Q: The target is a bacterial CSD domain-containing protein.

Target sequence: MSAREQGTVKWFNNSKGYGFIKRDSGDDIFVHYTSIKGSGFRSLEQGQRVEFSVAQGKKGLQAQDVVVLD

Starting minibinder: SEEELEKLMEILRSAISIMSQFVADDPKFKKKLNSIKRSVKRARKEGASEEALEKLIEALAALFDEYLEEEEEED

Predicted complex (target, then binder):
């Protein structure tokens, strides 16, 4: 089981399908809409609390298995 | 509003920081990012409108979209 972190969505562009999460641990991290769990519209809003795993992608660190905690 | 301007500036700061890490190895995108960084610095000094800041955010988003599309082609 991958370690899970919590953070706050800093910004998300619904038309482009990506954004940034402010990690509670410090640095911001990239999130792509395909990494958001769920069905229907997979999007985030500024200020939402989220839980996610951190993965090393080809493009650097990115959030995976993002779930809104709300 | 003043609150909206502050939010837009923080988004720009955060986006630039993350994108700088992503494009560090690609001189083409690094050059384009540096151009946007200069525009953001100027906007901060001159007190840009919400519309001007939103256009800068769109420019960063478009640059990042272009970067992500190129990476997908290779993998």
């Amino acid at each position: 089981m991958s370690a899970r972190e919590q953070g706050t969505v800093k910004w998300f562009n619904n038309s482009k399908g990506y954004g940034f999460i402010k990690r509670d641990s410090g640095d911001d991290i990239f999130v792509h809409y395909t990494s958001i769990k769920g069905s229907g519209f997979r999007s985030l809003e500024q200020g939402q609390r989220v839980e996610f795993s951190v993965a090393q992608g080809k493009k650097g660190l990115q959030a995976q298995d993002v779930v809104v905690l709300d | 509003s003043e609150e909206e301007l502050e939010k837009l500036m923080e988004i720009l700061r955060s986006a630039i920081s993350i994108m700088s890490q992503f494009v560090a190895d690609d001189p083409k995108f690094k050059k384009k990012l540096n151009s946007i960084k200069r525009s953001v610095k100027r906007a901060r000094k001159e007190g840009a409108s919400e519309e001007a800041l939103e256009k800068l955010i769109e420019a960063l988003a478009a640059l990042f979209d272009e970067y992500l599309e190129e990476e997908e082609e290779e993998d």

A: Every structure and binding outcome here comes from computation, not experiment.

Q: With the starting design as the template, what does K7A/I11Q/F22L in helix 1 do?

A: The calculation disfavors it. Neither design is placed reliably on the target, so contacts cannot explain why.

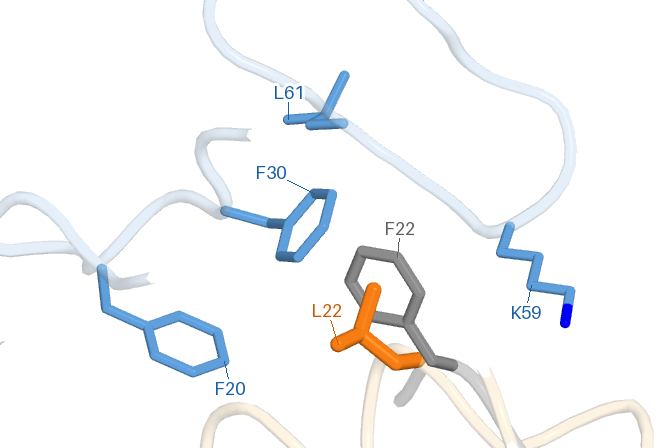
F22L near target Phe20, Phe30, Lys59 and Leu61, with the old side chain gray, the new one orange and target residues blue. Here and below, any dashes link polar atoms that lie close in one sampled model; a bond that most other predictions lack is treated as absent in the text.

Q: What about I18V/A61L, in helices 1 and 3?

A: This is a far better predicted binder and becomes the template. The binder now has a well-defined placement: its Val18 rests against target Phe20, Asp28, Ile29 and Phe30, and its Leu61 against target Trp11, Lys16 and Phe20. Trimming one hydrophobic side chain while enlarging another may fit the helices to these aromatic-rich strands, though neither edit can be credited alone.

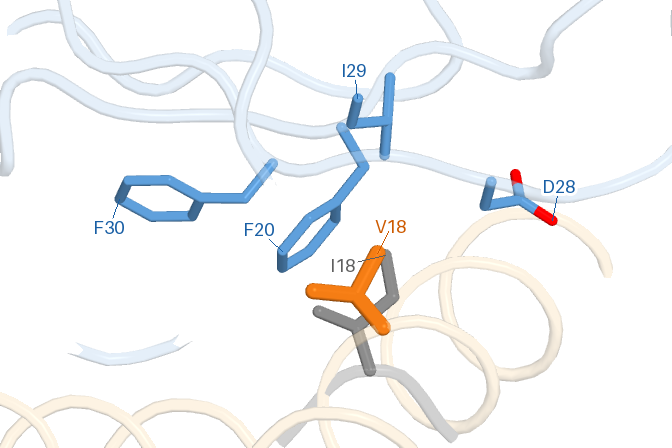
I18V beside target Phe20, Asp28, Ile29 and Phe30.

Q: How does F22W/L68K/E72D fare?

A: It is favored, and these edits join the template. In helix 1, binder Trp22 keeps phenylalanine's contacts with target Phe30, Lys59 and Gly60 and adds a hydrogen bond to the backbone of target Leu61, something its ring NH allows. Binder Ser17 also gains a bond to the target's Asp28 backbone.

In helix 3, binder Lys68 only grazes target Tyr18, Phe30 and Lys59, where leucine packs, while loop residue Asp72 gives up a faint contact with target Lys58. The added hydrogen bonds plausibly explain the gain, but the edits are not separated.

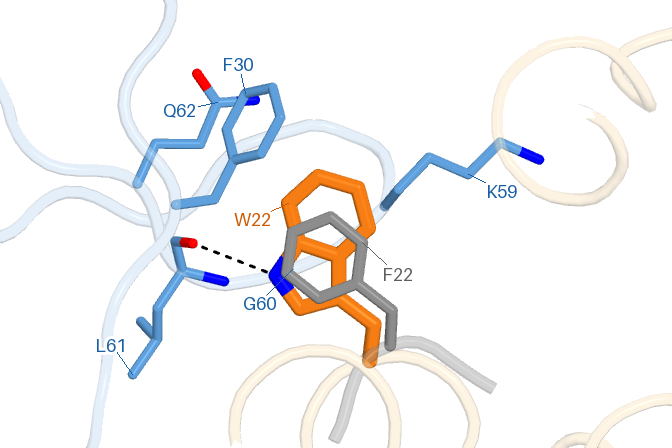
F22W with target Phe30, Lys59, Gly60, Leu61 and Gln62.

Q: And K7R/L8N/E71V?

A: That makes a poorer predicted binder. Binder Arg7 in helix 1 settles against target Gln46, and loop residue Val71 against target Lys58 and Lys59. However, binder Glu10 loses its salt bridge to target Lys10, Ser14 its packing there, and Ser17 its bond to the target backbone. Binder position 8 has no lasting target contact, though replacing leucine with asparagine might destabilize the helix.

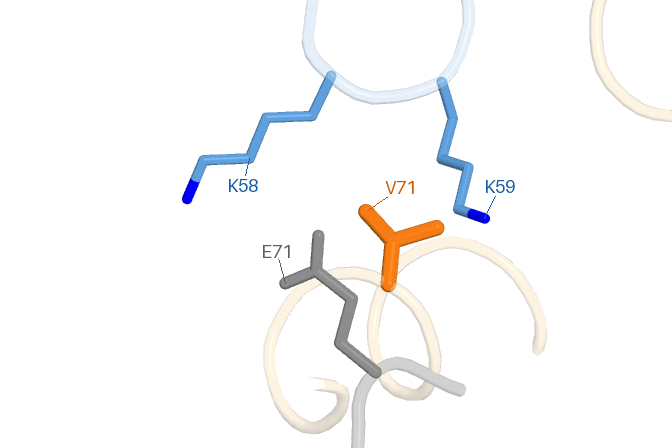
E71V beside target Lys58 and Lys59.

Q: What happens with S14A/F64M/E71V?

A: It is strongly disfavored. In helix 1, binder Ala14 contacts target Phe20 and Asp28 but lacks serine's hydroxyl for bonding to Asp28, and binder Ser17 stops bonding there too. In helix 3, binder Met64 still meets target Tyr18, Phe20 and Phe30, while binder Val18 loses Phe30. Both the missing polar bonds and the missing aromatic ring could contribute.

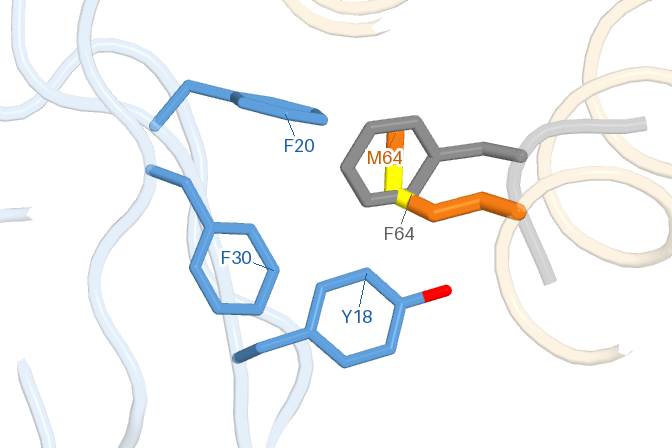
F64M among target Tyr18, Phe20 and Phe30.

Q: How about S14A/A24R/F64L?

A: The calculation disfavors this variant. Binder Ala14 again cannot bond to target Asp28, and Ser17 loses that residue's backbone. Binder Leu64 keeps target Tyr18 and Phe20 but not Phe30, suggesting that leucine is too small to span the aromatic patch. The binder's loop position 24 makes no persistent contact before or after.

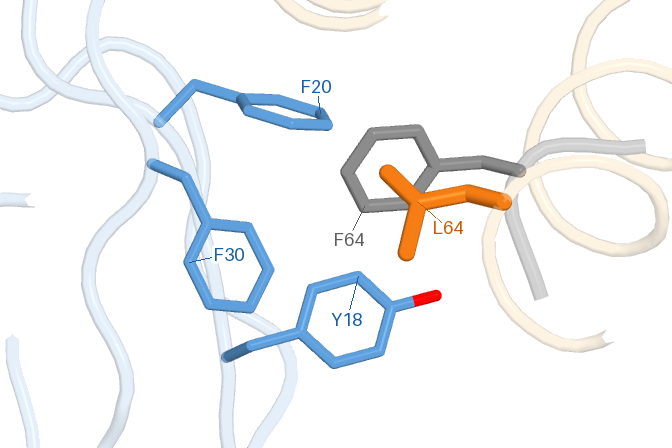
F64L among target Tyr18, Phe20 and Phe30.

Q: What does K45R/E71V give?

A: A poorer predicted binder. Binder position 45, in helix 2, stays out of the interface. Binder Val71 lies against target Lys58 and Lys59, and binder Lys68 gains packing on Lys59, but binder Tyr67 loses it and Val18 loses target Phe30. New contacts at this target loop may come at the expense of existing ones.

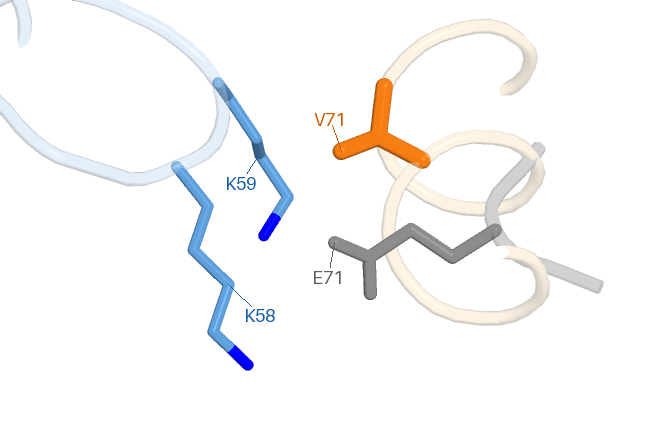
E71V with target Lys58 and Lys59.

Q: And the pair S14A/E71V?

A: It is disfavored too. Binder Ala14 only brushes target Lys10, Phe20 and Asp28, while binder Glu10 loses its salt bridge and Ser17 its bond to the target backbone. Valine's added packing on the target's loop lysines apparently does not compensate.

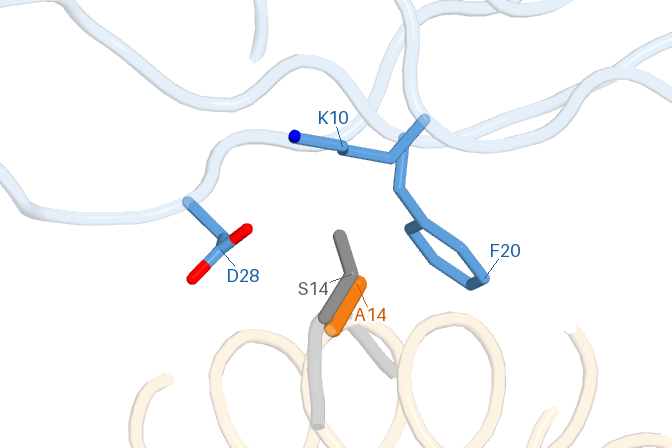
S14A near target Lys10, Phe20 and Asp28.

Q: Where does E6R/E71V land?

A: It is a poorer predicted binder than the template. Binder position 6, in helix 1, has no stable target contact either way. Val71 again meets target Lys58 and Lys59, while binder Tyr67 loses its packing and Series of small losses includes Ser17's bond to the target backbone. E71V is the recurring suspect, perhaps because it removes a negative charge near those lysines, but it never appears alone.

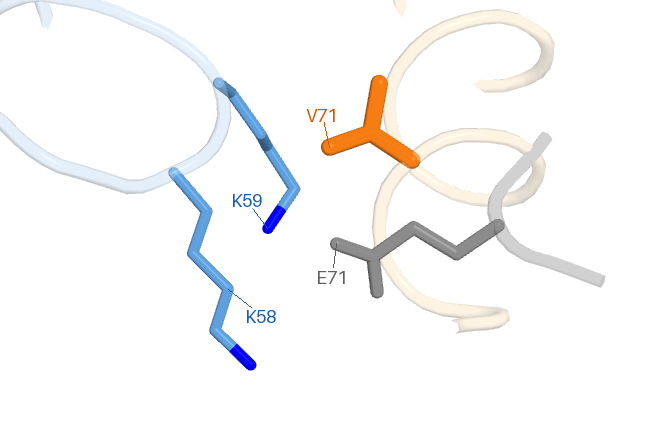
E71V next to target Lys58 and Lys59.

Q: What about E2R/E66A?

A: The calculation has no clear preference, so the template stays. These binder positions, in helices 1 and 3, do not engage the target before or after, which probably explains their tolerance of charge changes.

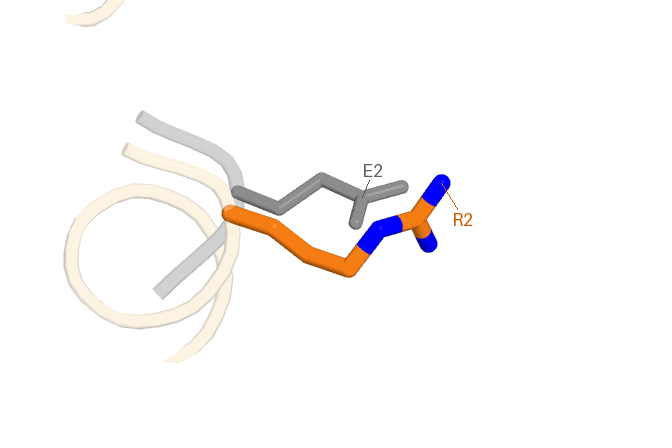
E2R, with no target residue near enough to draw.

Q: How does E10D/F64L/E71V compare?

A: It is a far poorer predicted binder. In helix 1, the shorter Asp10 retains the salt bridge to target Lys10, but binder Ser14 shifts its packing from target Lys10 to Phe20, and binder Ser17 stops hydrogen bonding to target Asp28. Binder Leu64 again misses target Phe30. Disturbing polar and aromatic contacts together may account for the large drop.

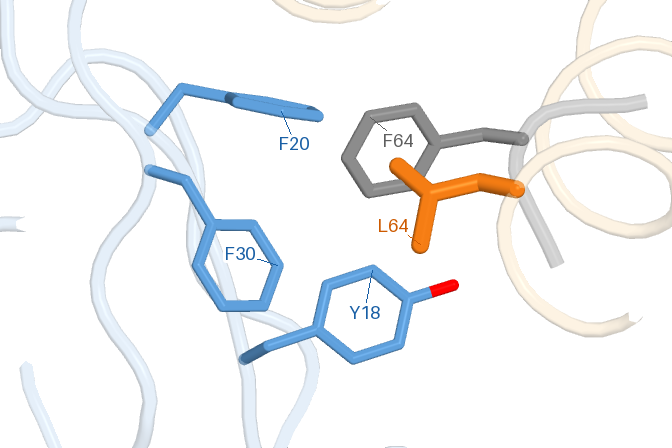
F64L beside target Tyr18, Phe20 and Phe30.

Q: What comes of K7R/S14A?

A: It is about level with the template, which is kept. Binder Ala14 loses the hydrogen bond to target Asp28, and the salt bridge to target Lys10 disappears, while binder Arg7 makes fuller contact with target Gln46 than lysine does. Either that contact compensates or the lost interactions matter only modestly. Binder Ser17 keeps its bond to the target backbone here, unlike in the earlier S14A variants.

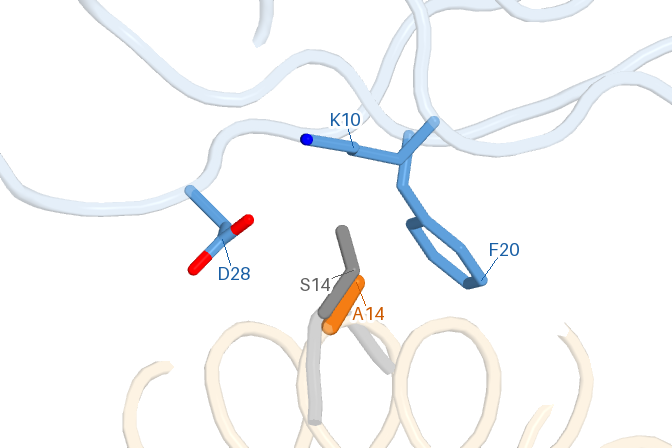
S14A with target Lys10, Phe20 and Asp28.

Q: And I11W/S17Y/L61W?

A: The calculation heavily disfavors it, and no reliable placement remains. In the template, binder Ile11 and Leu61 both lean on target Trp11, and binder Ser17 bonds to target Asp28. Large aromatic rings may overcrowd these sites, although there are no dependable new contacts to confirm that.

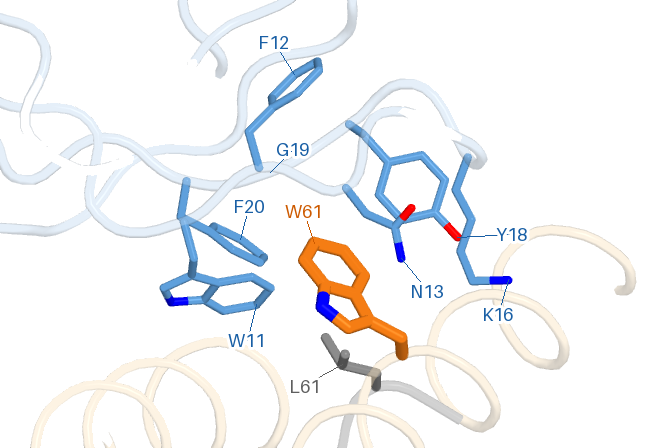
L61W near target Trp11, Phe12, Asn13, Lys16, Tyr18, Gly19 and Phe20.

Q: What does I11V/Q21E/L61V do?

A: This variant is a much poorer predicted binder, with an uncertain position on the target. The smaller valines may leave gaps around target Trp11. In helix 1 of the template, Gln21 touches target Leu61 and bonds to the backbone of target Asp28. Glutamate lacks the amide hydrogen donor and would bring negative charge near that aspartate.

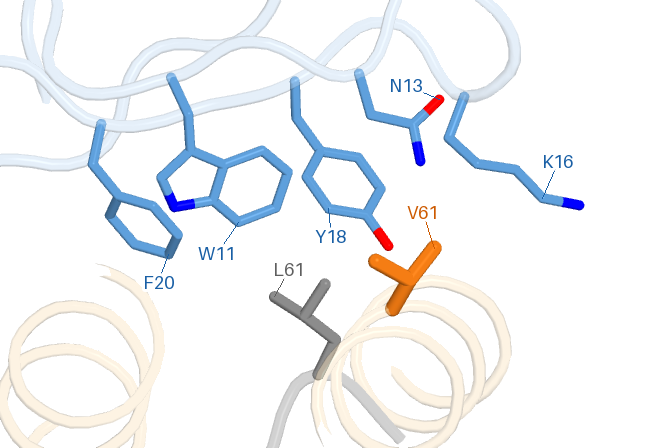
L61V near target Trp11, Asn13, Lys16, Tyr18 and Phe20.

Q: How about F64H/E70F/D75E?

A: It is strongly disfavored, and the model no longer settles on a complex. In the template, Glu70 in helix 3 only skims target Lys59 and terminal Asp75 has no regular partner, whereas Phe64 covers target Tyr18, Phe20 and Phe30. Putting a smaller, polar histidine on that patch is the likeliest cause, though it is not isolated.

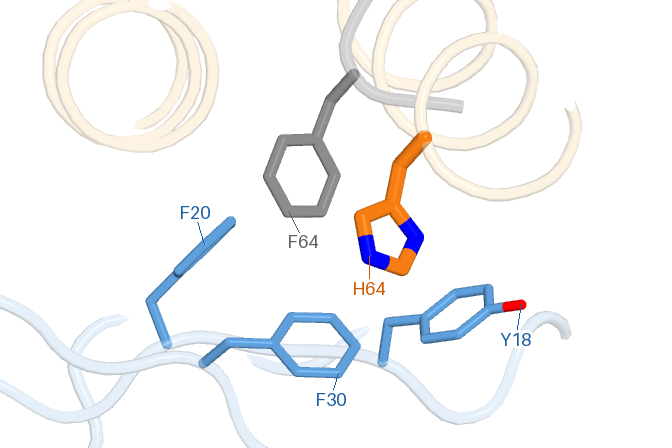
F64H among target Tyr18, Phe20 and Phe30.

Q: What happens with A15M/Q21L in helix 1?

A: The result is a far poorer predicted binder that cannot be docked convincingly. The template's Ala15 sits against target Phe20, where methionine may not fit. Leucine at binder position 21 also cannot reproduce glutamine's side-chain hydrogen bond to the target backbone.

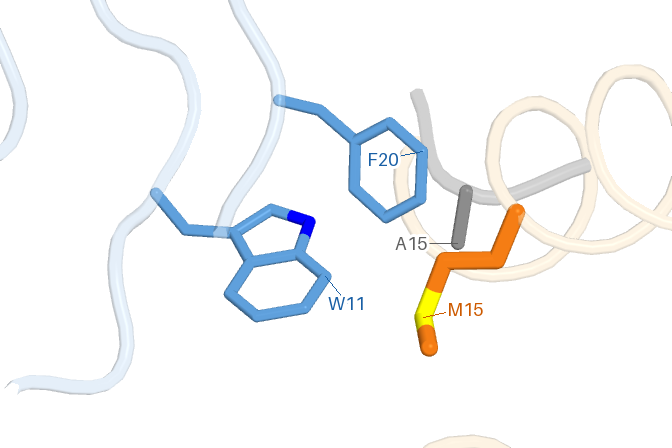
A15M beside target Trp11 and Phe20.

Q: And R13G/V18L/W22T, in the same helix?

A: It is disfavored by a wide margin, again without a trustworthy placement. Removing binder Arg13 should ease repulsion from target Lys22, but glycine tends to weaken helices. Leucine may crowd the site of binder Val18, and threonine is probably too short to replace binder Trp22 against target Phe30, Lys59 and Gly60.

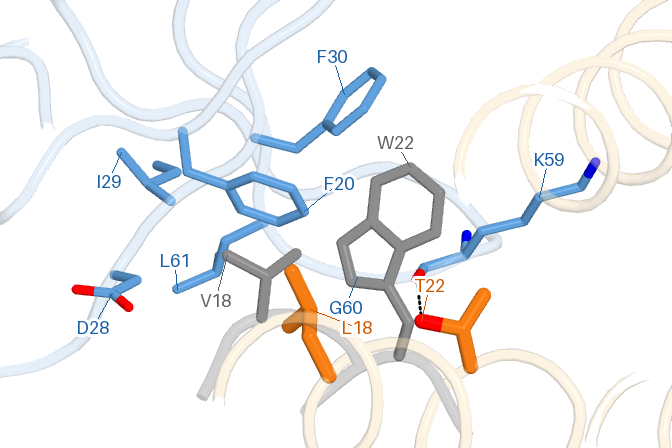
V18L/W22T with target Phe20, Asp28, Ile29, Phe30, Lys59, Gly60 and Leu61.

Q: Which design comes out best overall?

A: The template carrying I18V/F22W/A61L/L68K/E72D, a far better predicted binder than the start, with a confidently modelled interface.

Its sequence: SEEELEKLMEILRSAISVMSQWVADDPKFKKKLNSIKRSVKRARKEGASEEALEKLIEALLALFDEYKEEEDEED

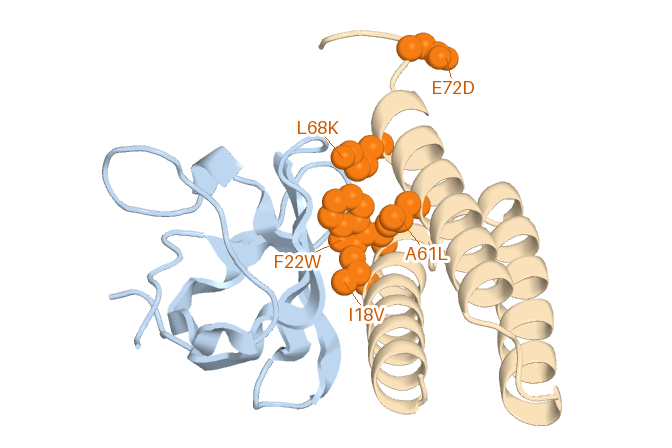
The whole final complex, with the target pale blue, the binder pale orange and side chains that differ from the start as orange spheres.

Q: What does this target want from a binder?

A: The predictions favor closely fitted hydrophobic side chains over target Trp11, Tyr18, Phe20 and Phe30. The binder supplies small Ala15, aliphatic Ile11, Val18 and Leu61, and aromatic Phe64 and Trp22, the latter also bonding to the target backbone.

Around that core, they favor hydrogen bonds to target Asp28 from binder Ser17 and Gln21, with Ser14 apparently more dispensable. Acidic binder residues Glu10 and Asp65 pair with target Lys10 and Lys16, respectively. Binder Asp65 also bonds to target Tyr18, and binder Tyr67 engages target Lys59.

Since the edits come in combinations, the cautions are inferences: avoid resizing the core residues, replacing binder Phe64, removing the donors at binder positions 17 and 21, or trading binder Glu71 for valine merely to add packing.